Designing a minibinder for a diamine N-acetyltransferase

The target is a diamine N-acetyltransferase from Chloroflexota: MAAATIPTVETARLLLRPFIVEDLEDYTHLIFADAEVMRYLPQRTSTPRERAERTMAFFNDQWVQYGYSAWAVTDKVTGQLRGHCGLNYLAEIEEVEVLYALAKPDWGQGLATEAARASVHFGFEQVNLTRLIALAVPENIASRRVMEHLGFVYEKDAHHFGLDLVQYALQRVPFQGGPPFFLAP

The starting binder is: MEGFEFPLPLMVADEIAYPIFKEAAEKGLSEEEKIKAVKENKEDLKKEFEKKGFSEESIENILKYILKED

The two are predicted to dock like this:
């Protein structure tokens, strides 16, 4: 089977690229081992390394299966891993969500919004999706702010995967003079 | 503070399988033995996934990552 080329995206400060095995140690320590980053997720779980490894494999396989997924987010100049960002198909509800998580030292610099905006642009322009959603537990105020900065609008409360969530949505404007992207990328 | 979001189906699936991994770890089982224990409980796990609203396709797909199957 010929492997599909996974696209990369370059932003002002970031390179969004496929996860590679060399990312595992940094992804583990920066994201999955950080209790503040993981605080809204289930706590009775396998080890941070096991979770990081499974998540990297899941994202890379989703690229092959759907042509979109989440990337490793890296610093464009140094190549340092910053976290993940991209899209995720949710078969149970037939929606595509935006995902993002950055290491704590990178917070407060607009980097999650920068990566997520590029991901939304990719979803609308390259994948030709007509809508995206974003899900958060209600208490995750910071994530809901990122969604709002991206132009997502609260849609409904939802219950998915045994969790009570808030669901936001962003629609691609149908063509009638050309669709502007909602985030004016 | 920055926002953070994860692939929730995968994260919840890890929690569902955790009791099996925890019991295996308490018995001092190897990584291979832990994976075997999850495989032996696969039908019970599928029932727990279904209670949480996972589709059969998602259950099959996600379990391969927990079991480290190709």
């Amino acid at each position: 089977m010929a492997a599909a080329t996974i696209p990369t995206v370059e932003t002002a400060r970031l390179l969004l690229r496929p996860f590679i095995v060399e990312d595992l140690e940094d992804y583990t320590h920066l994201i999955f081992a950080d209790a503040e980053v993981m605080r809204y997720l289930p706590q009775r779980t396998s080890t941070p390394r096991e979770r990081a490894e499974r998540t990297m494999a899941f994202f890379n396989d989703q690229w092959v299966q759907y042509g979109y997924s989440a990337w490793a987010v890296t610093d464009k100049v140094t190549g340092q891993l910053r976290g993940h960002c991209g899209l995720n198909y949710l078969a149970e509800i037939e929606e595509v969500e935006v995902l993002y998580a950055l290491a704590k030292p990178d917070w407060g610099q607009g980097l999650a919004t920068e990566a997520a905006r590029a991901s939304v642009h990719f979803g609308f322009e390259q994948v030709n999706l007509t809508r995206l959603i974003a899900l958060a537990v209600p208490e995750n105020i910071a994530s809901r702010r990122v969604m709002e900065h991206l132009g997502f609008v609260y849609e409904k409360d939802a219950h998915h995967f045994g969790l009570d969530l808030v669901q936001y949505a962003l629609q691609r404007v149908p063509f009638q003079g050309g669709p502007p992207f909602f985030l004016a990328p | 503070m920055e926002g953070f979001e994860f692939p929730l189906p995968l994260m919840v699936a890890d929690e569902i399988a955790y009791p099996i991994f925890k019991e295996a770890a308490e018995k001092g089982l190897s990584e291979e033995e832990k994976i075997k224990a999850v495989k032996e409980n696969k039908e019970d796990l599928k029932k727990e996934f279904e209670k949480k609203g996972f589709s059969e396709e998602s259950i099959e797909n996600i379990l391969k990552y927990i079991l480290k199957e190709d």

All structures and binding effects here are computed predictions, not measurements.

The first step, Asp14Phe, replaces a binder aspartate that touches target Thr45, hydrogen-bonds to Ser46 and forms salt bridges with Arg51 and Arg54. By your best estimate, does it strengthen, weaken or preserve binding?

Prediction: It weakens binding greatly, so the starting design remains the template, the best design so far. Phenylalanine lies against both arginines but offers neither negative charge nor hydrogen bonds, which this polar patch probably needs.

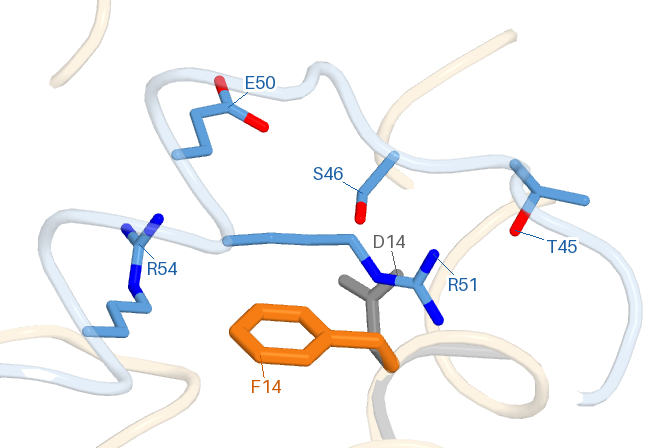
Asp14Phe, with the old side chain gray, the new one orange, and target Thr45, Ser46, Arg51 and Arg54 blue. Only one of the repeated predictions is pictured each time, with dashes for its possible hydrogen bonds; the description keeps to bonds found in a majority of the models.

Binder Gly53, in a loop, only grazes target Glu92. Would Gly53Ala hurt the binder's grip?

Prediction: Yes, it would weaken binding. Alanine also just grazes Glu92, and binder Lys52 gains contact with target Gly162. The contacts do not explain the loss; perhaps the loop needs glycine's backbone freedom.

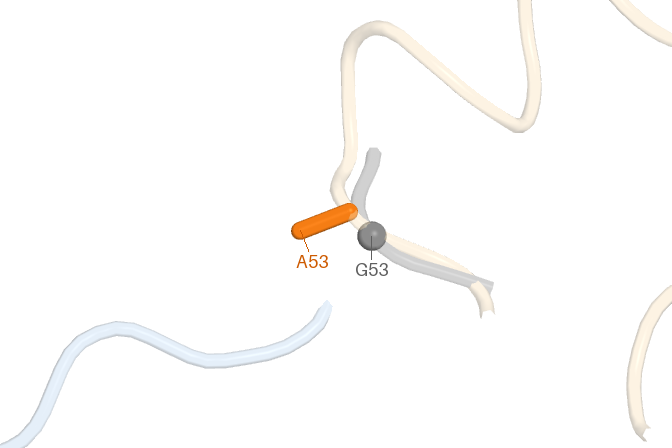
Gly53Ala, with no target residue near enough to draw.

In the binder's first helix, Pro9 rests against target Leu90 and Phe161, and Val12 against Leu163. What is your call on Pro9Arg with Val12Tyr: keep, cut or indifferent?

Prediction: Cut; binding worsens sharply. No reliable bound arrangement emerges. Added charge and bulk may both suit this nonpolar surface poorly, but their effects cannot be separated.

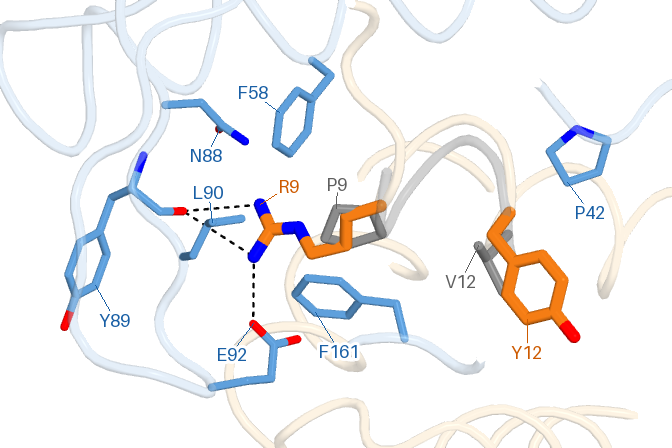
Pro9Arg and Val12Tyr, with target Leu90, Glu92 and Phe161.

Binder Glu2 touches target Trp107 and hydrogen-bonds to Gly108's backbone. Binder Glu5 lies along Leu99 and Tyr100, with hydrogen bonds that include Asn140 and Ser143. With Glu2Ile and Glu5Gln, would the binder hold on more firmly?

Prediction: No, less firmly. Ile2 keeps only Trp107. Gln5 bonds to Leu135's backbone but loses Asn140 and contact with Ala136 and Met147. This step alone cannot show which substitution is responsible.

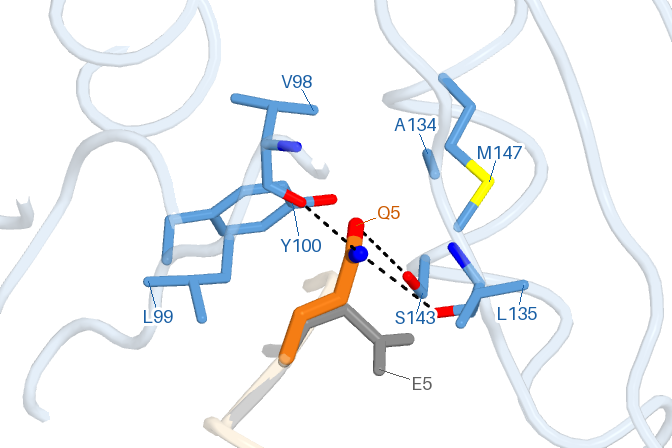
Glu5Gln, with target Leu99, Tyr100, Leu135 and Ser143.

Binder Phe4 sits among target Val37, Tyr40, Ala101 and Trp107, its backbone bonded to Asn140. Do you expect Phe4Gly to strengthen, weaken or preserve binding?

Prediction: It strengthens binding, and the variant becomes the template. The ring's contacts vanish, as does binder Glu2's bond to Gly108, but Gly4 forms a backbone hydrogen bond with target Val37. Glycine may let the loop settle in a way that outweighs the lost packing.

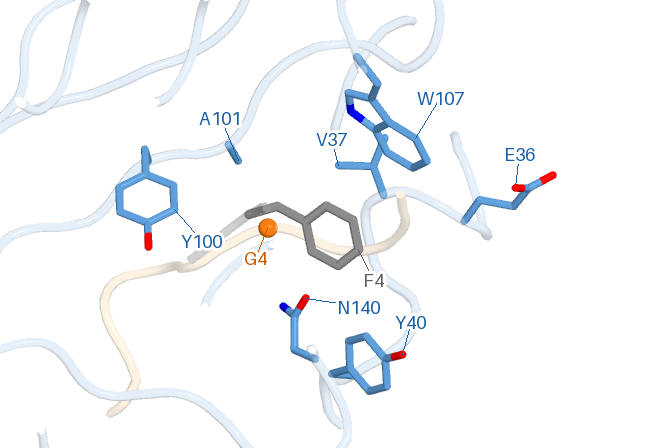
Phe4Gly, with target Val37, Tyr40, Ala101 and Trp107.

Binder Glu5 still bonds to target His84 and Tyr100 through its backbone, and to Asn140 and Ser143 through its side chain. Would Glu5Gln alone loosen the grip?

Prediction: No, binding should hold steady, and the template stays. Glutamine keeps the backbone bonds and Ser143, trading Asn140 for new bonds to Tyr100 and Leu135. The negative charge seems dispensable. That casts suspicion on Glu2Ile in the earlier pair, though the template has since changed.

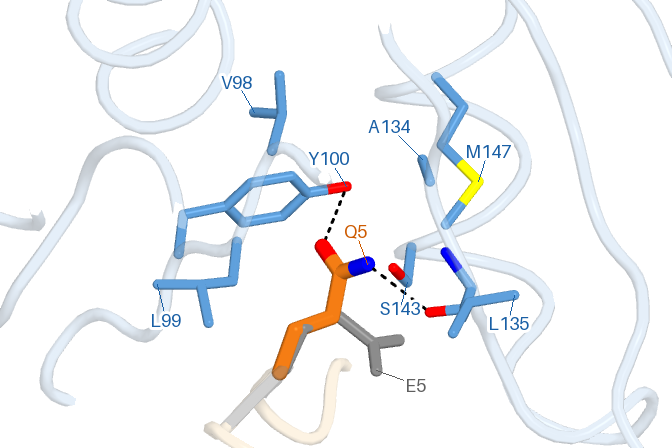
Glu5Gln, with target Leu99, Tyr100, Leu135 and Ser143.

Glu5Met puts a nonpolar side chain in place of the same glutamate and its bonds to target Asn140 and Ser143. Keep, cut or indifferent?

Prediction: Indifferent; binding is flat, so Glu5 stays. Methionine loses those bonds but retains the backbone ones and contact with Leu99, Tyr100 and Ser143, while binder Gly3 gains a bond to Ser143. The backbone probably does much of the work here.

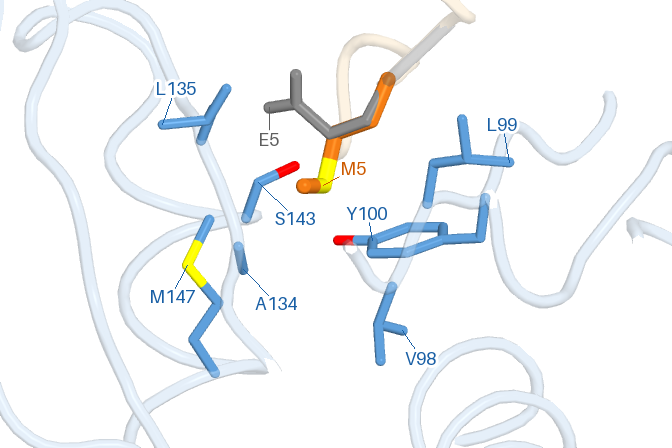
Glu5Met, with target Leu99, Tyr100, Ser143 and Met147.

Binder Glu2 now touches only target Trp107, while binder Phe6 nestles among Ile31, Phe32, Met38, Leu41, His84 and Ala101. Would Glu2Phe with Phe6Met give a firmer hold?

Prediction: No, a weaker one. Phe2 adds target Tyr100, Ala112, Ala142, Ser143 and Val146, but Met6 loses Ile31 and Ala101, and binder Met11 leaves Leu41. These shifts pull in opposite directions and do not settle the cause.

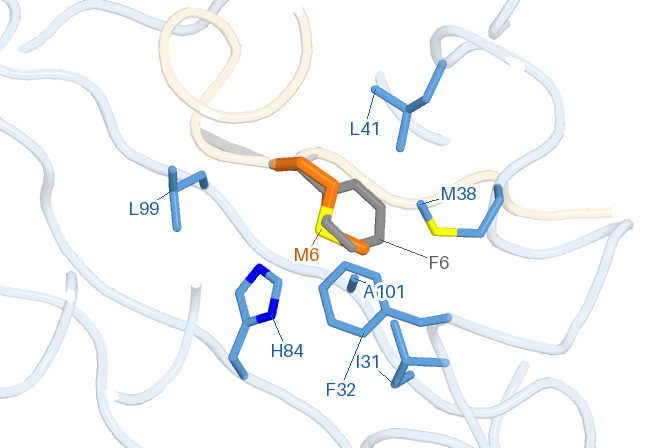
Phe6Met, with target Ile31, Phe32, Met38, Leu41, His84 and Ala101.

Binder Leu8 meets target Leu163 and Leu165, and binder Ile66, in the third helix, brushes Arg54. Should Leu8Lys with Ile66Lys strengthen, weaken or preserve binding?

Prediction: They should weaken it greatly, leaving no dependable model of the complex. Lys8 would bring charge against two leucines, and Lys66 might repel Arg54 or unsettle the binder's fold. Either could be responsible.

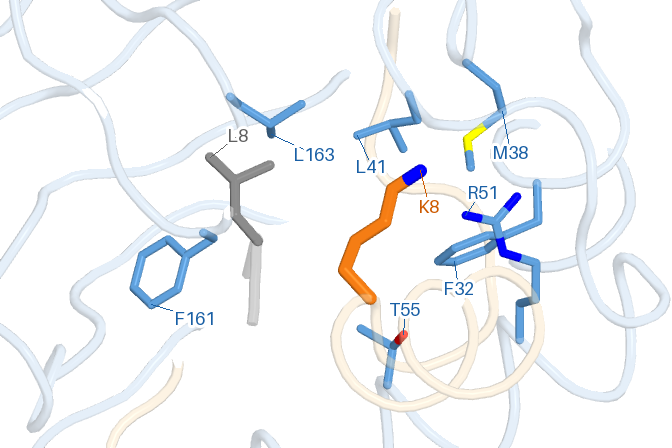
Leu8Lys laid onto the template's pose, with target Leu41, Phe161 and Leu163.

Would Phe6Leu, shrinking the binder side chain in the pocket lined by target Ile31, Phe32, Met38, Leu41, His84 and Ala101, hurt the grip?

Prediction: Yes, it would weaken binding. Leucine reaches only Phe32 and Leu41, and neighboring binder Glu5 loses Leu99, Ala136 and Asn140. A short, branched side chain probably fills this pocket too poorly.

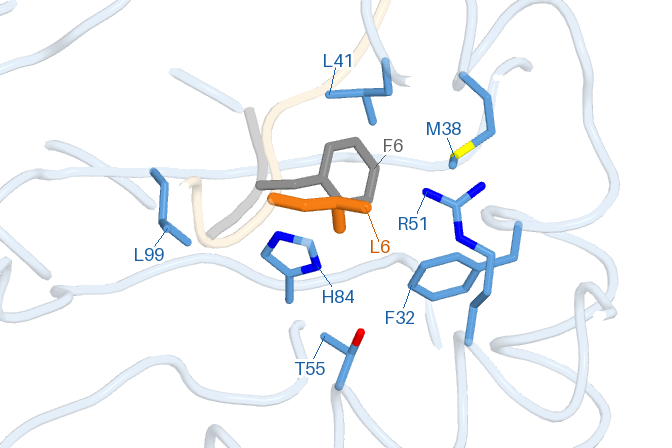
Phe6Leu, with target Phe32, Met38, Leu41 and His84.

The next step pairs Phe6Met, in that pocket, with Tyr65Val. Binder Tyr65 lies against target Ala57, Phe58 and Asp61, hydrogen-bonding to Asp61 and, through its backbone, Arg54. Keep, cut or indifferent?

Prediction: Keep; binding improves, and both enter the template. Met6 retains Phe32, Met38, Leu41 and His84, reaching further than leucine did. Val65 gives up the hydrogen bonds and touches Arg54, Ala57 and Phe58, while binder Glu57 and Asn61 gain bonds to target Tyr66. The smaller residue may let the third helix seat better, but neither substitution is tested alone.

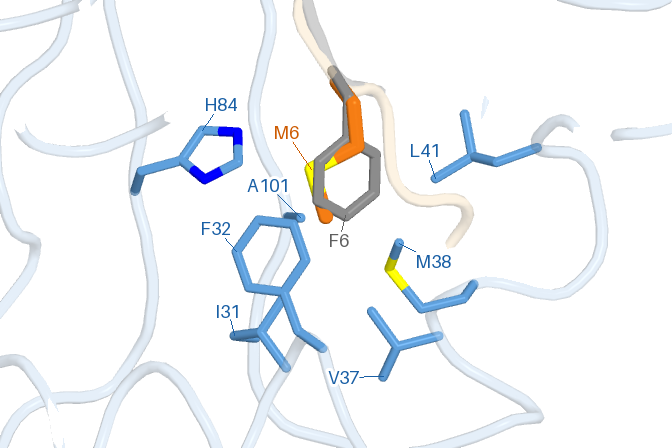
Phe6Met, with target Phe32, Met38, Leu41 and His84.

Binder Met1 makes only glancing contact with target Trp107, Gly108 and Ala142, and binder Glu2 rests on Trp107. With Met1Ser and Glu2Phe, would the hold be firmer?

Prediction: Yes, firmer, and this becomes the template. Ser1 stays peripheral, Phe2 sits among Trp107, Ala112, Ala142, Ser143 and Val146, and binder Gly3 gains a backbone bond to Asn140. A ring plausibly suits this largely nonpolar patch. Yet Phe2 and Met6 fared worse together earlier, so the benefit may depend on Ser1 or Val65.

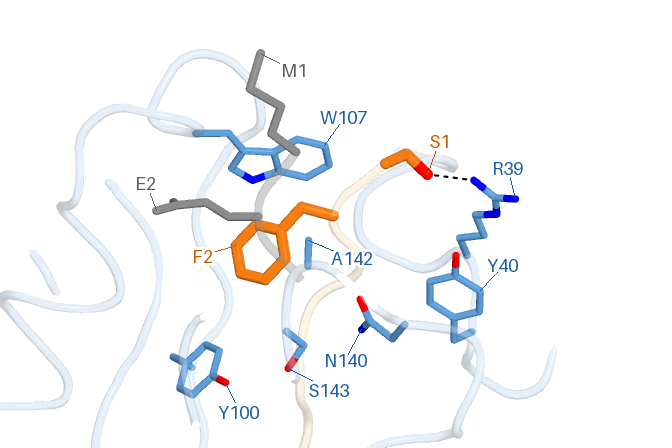
Glu2Phe and Met1Ser, with target Tyr40, Trp107, Ala142 and Ser143.

Binder Phe21, in the first helix, leans on target Ser46 and Arg54. By your estimate, does Phe21Met strengthen, weaken or preserve binding?

Prediction: It weakens binding. Methionine only skims Glu50 and Arg54, and binder Gly3 and Gly4 lose their backbone bonds to Asn140 and Val37. A flat ring may support the arginine better than a flexible chain does.

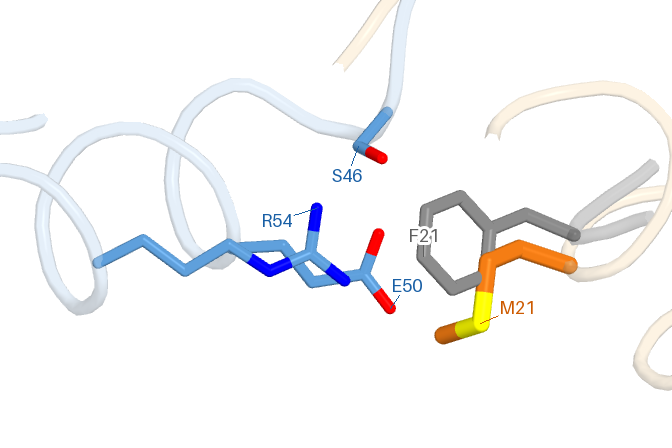
Phe21Met, with target Ser46, Glu50 and Arg54.

Binder Tyr18, on the same helix, covers target Arg44 and Thr45. Would Tyr18Arg hurt the grip?

Prediction: Yes, it would weaken binding severely. Arginine keeps only Thr45, binder Asp14 loses that residue, and both glycine backbone bonds disappear. Losing the ring against Arg44 is a likely cause, perhaps compounded by repulsion between the arginines.

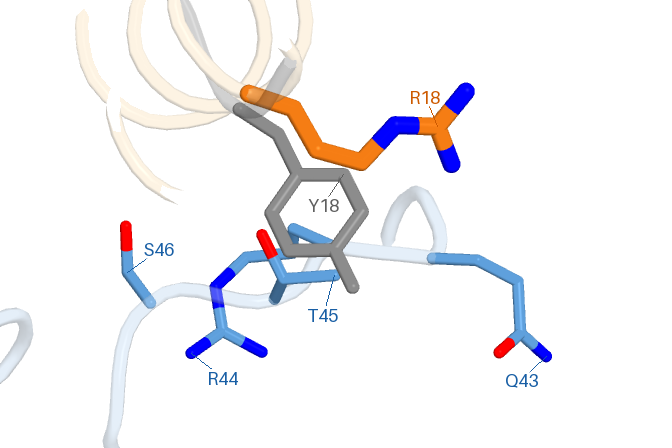
Tyr18Arg, with target Arg44, Thr45 and Ser46.

Binder Gly3 bonds through its backbone to target Asn140, and binder Glu5 through its side chain to Asn140 and Ser143. What is your call on Gly3Gln with Glu5Arg: keep, cut or indifferent?

Prediction: Cut; binding worsens. Gln3 touches Tyr40 and Asn140, and Arg5 gains a salt bridge with Glu97. However, the Asn140 and Ser143 bonds go, binder Gly4 loses Val37, and binder Pro7 leaves Thr55 and Phe58. Either larger side chain could be displacing the loop.

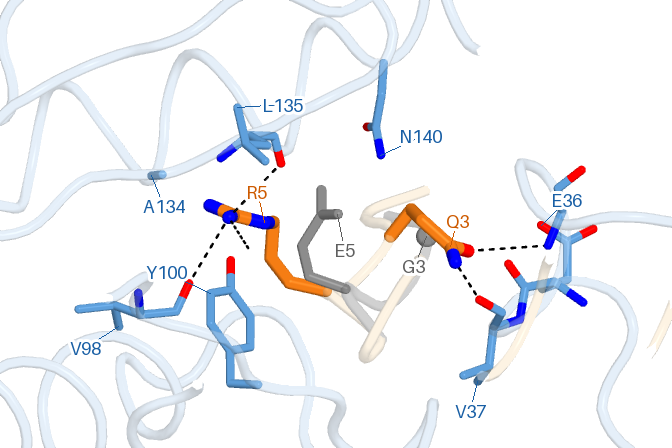
Glu5Arg and Gly3Gln, with target Val37, Tyr100, Leu135 and Asn140.

Binder Pro7 fits against target Thr55, Phe58, Phe59 and Leu99, just beyond Glu5's backbone bonds to His84 and Tyr100. Would Glu5Gln with Pro7Arg hold the target more firmly?

Prediction: No, far less firmly. Both new residues make only faint contact, and the backbone bonds at binder positions 3 to 5 are lost. Since Glu5Gln alone was neutral on an earlier template, the likelier cause is arginine replacing a compact, rigid residue at a mostly nonpolar site.

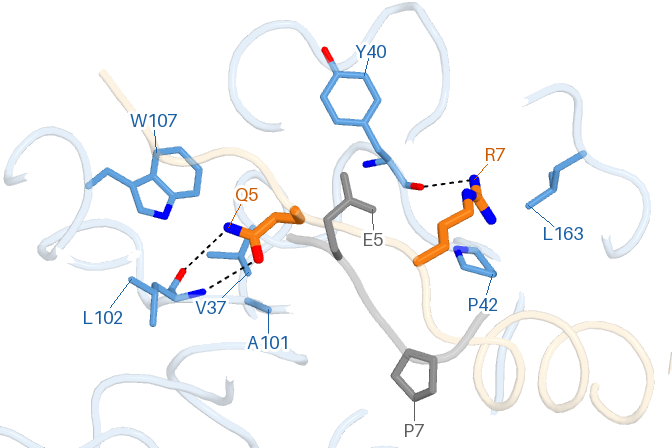
Glu5Gln and Pro7Arg, with target Val37, Tyr40, Pro42 and Ala101.

Binder Tyr18 covers target Arg44 and Thr45, while binder Glu57 hydrogen-bonds to Tyr66 and touches Ala91. Do you expect Tyr18Ser with Glu57Leu to strengthen, weaken or preserve binding?

Prediction: They weaken it greatly. Ser18 bonds to Thr45 but loses Arg44, Leu57 keeps only Ala91, and binder Phe2 moves from Trp107 toward Leu41, Pro42 and Leu163. Both replacements for Tyr18 give up Arg44, suggesting the ring matters, though the lost Tyr66 bond may contribute.

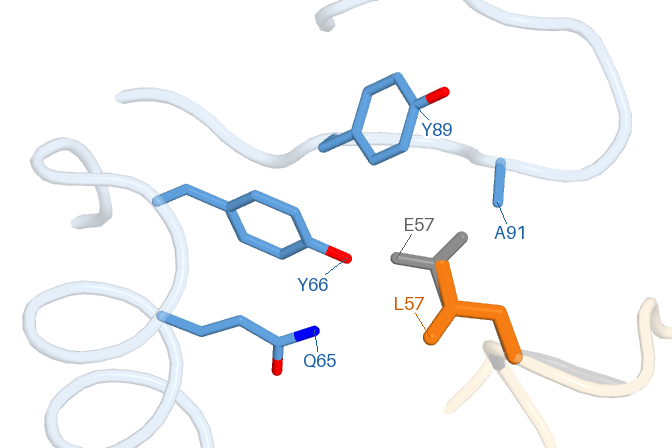
Glu57Leu, with target Gln65, Tyr66, Tyr89 and Ala91.

Binder Leu10 lies against target Thr55 and Phe58, and binder Glu15 against Pro42. Would Leu10Arg with Glu15Tyr hurt the grip?

Prediction: Yes, severely, and no trustworthy bound arrangement is found. Arg10 would put positive charge at a nonpolar contact near target Arg51 and Arg54, a plausible cause, but Tyr15's share is unknown.

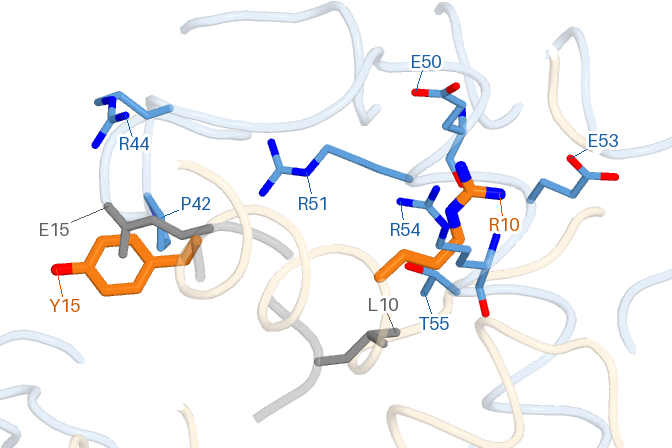
Leu10Arg and Glu15Tyr laid onto the template's pose, with target Pro42, Arg51, Arg54 and Thr55.

The best design carries Met1Ser, Glu2Phe, Phe4Gly, Phe6Met and Tyr65Val. It has a confidently modelled interface and is predicted to bind far better than the start: SFGGEMPLPLMVADEIAYPIFKEAAEKGLSEEEKIKAVKENKEDLKKEFEKKGFSEESIENILKVILKED

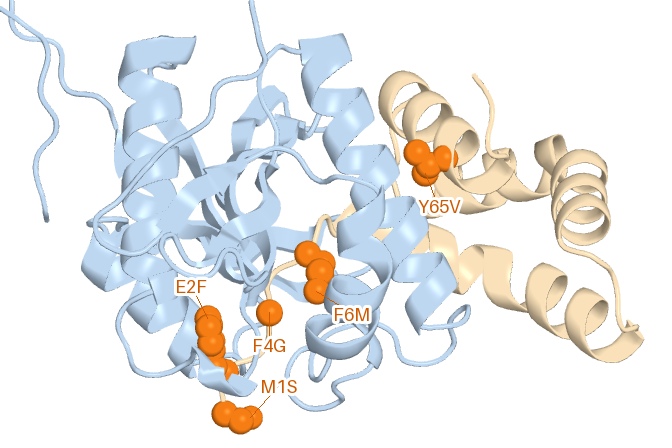
The final complex, with the target pale blue, the binder pale orange and side chains that differ from the start as orange spheres.

What does this target want from a binder? The predictions favor an opening loop whose backbone, at positions 3 to 5, bonds to target Asn140, Val37, His84 and Tyr100. Glycine suits position 4, and position 5 accepts glutamate, glutamine or methionine. The best design places a ring at position 2 beside target Trp107 and methionine at 6 in the Phe32 pocket, where leucine falls short.

They also favor keeping binder Pro7, Leu8, Pro9, Leu10 and Val12 as a nonpolar face toward target Phe58, Leu90, Phe161 and Leu163, Asp14 opposite target Arg51 and Arg54, rings at 18 and 21, and glycine at 53. In the third helix, Val65 accompanies hydrogen bonds from binder Glu57 and Asn61 to target Tyr66, though the evidence for it, as for Phe2 and Met6, comes only from paired substitutions.

Above all, the predictions argue against removing Asp14 or Tyr18 and against positive charge on the nonpolar face: every pair that puts arginine or lysine at positions 7 to 10 is computed to bind far worse.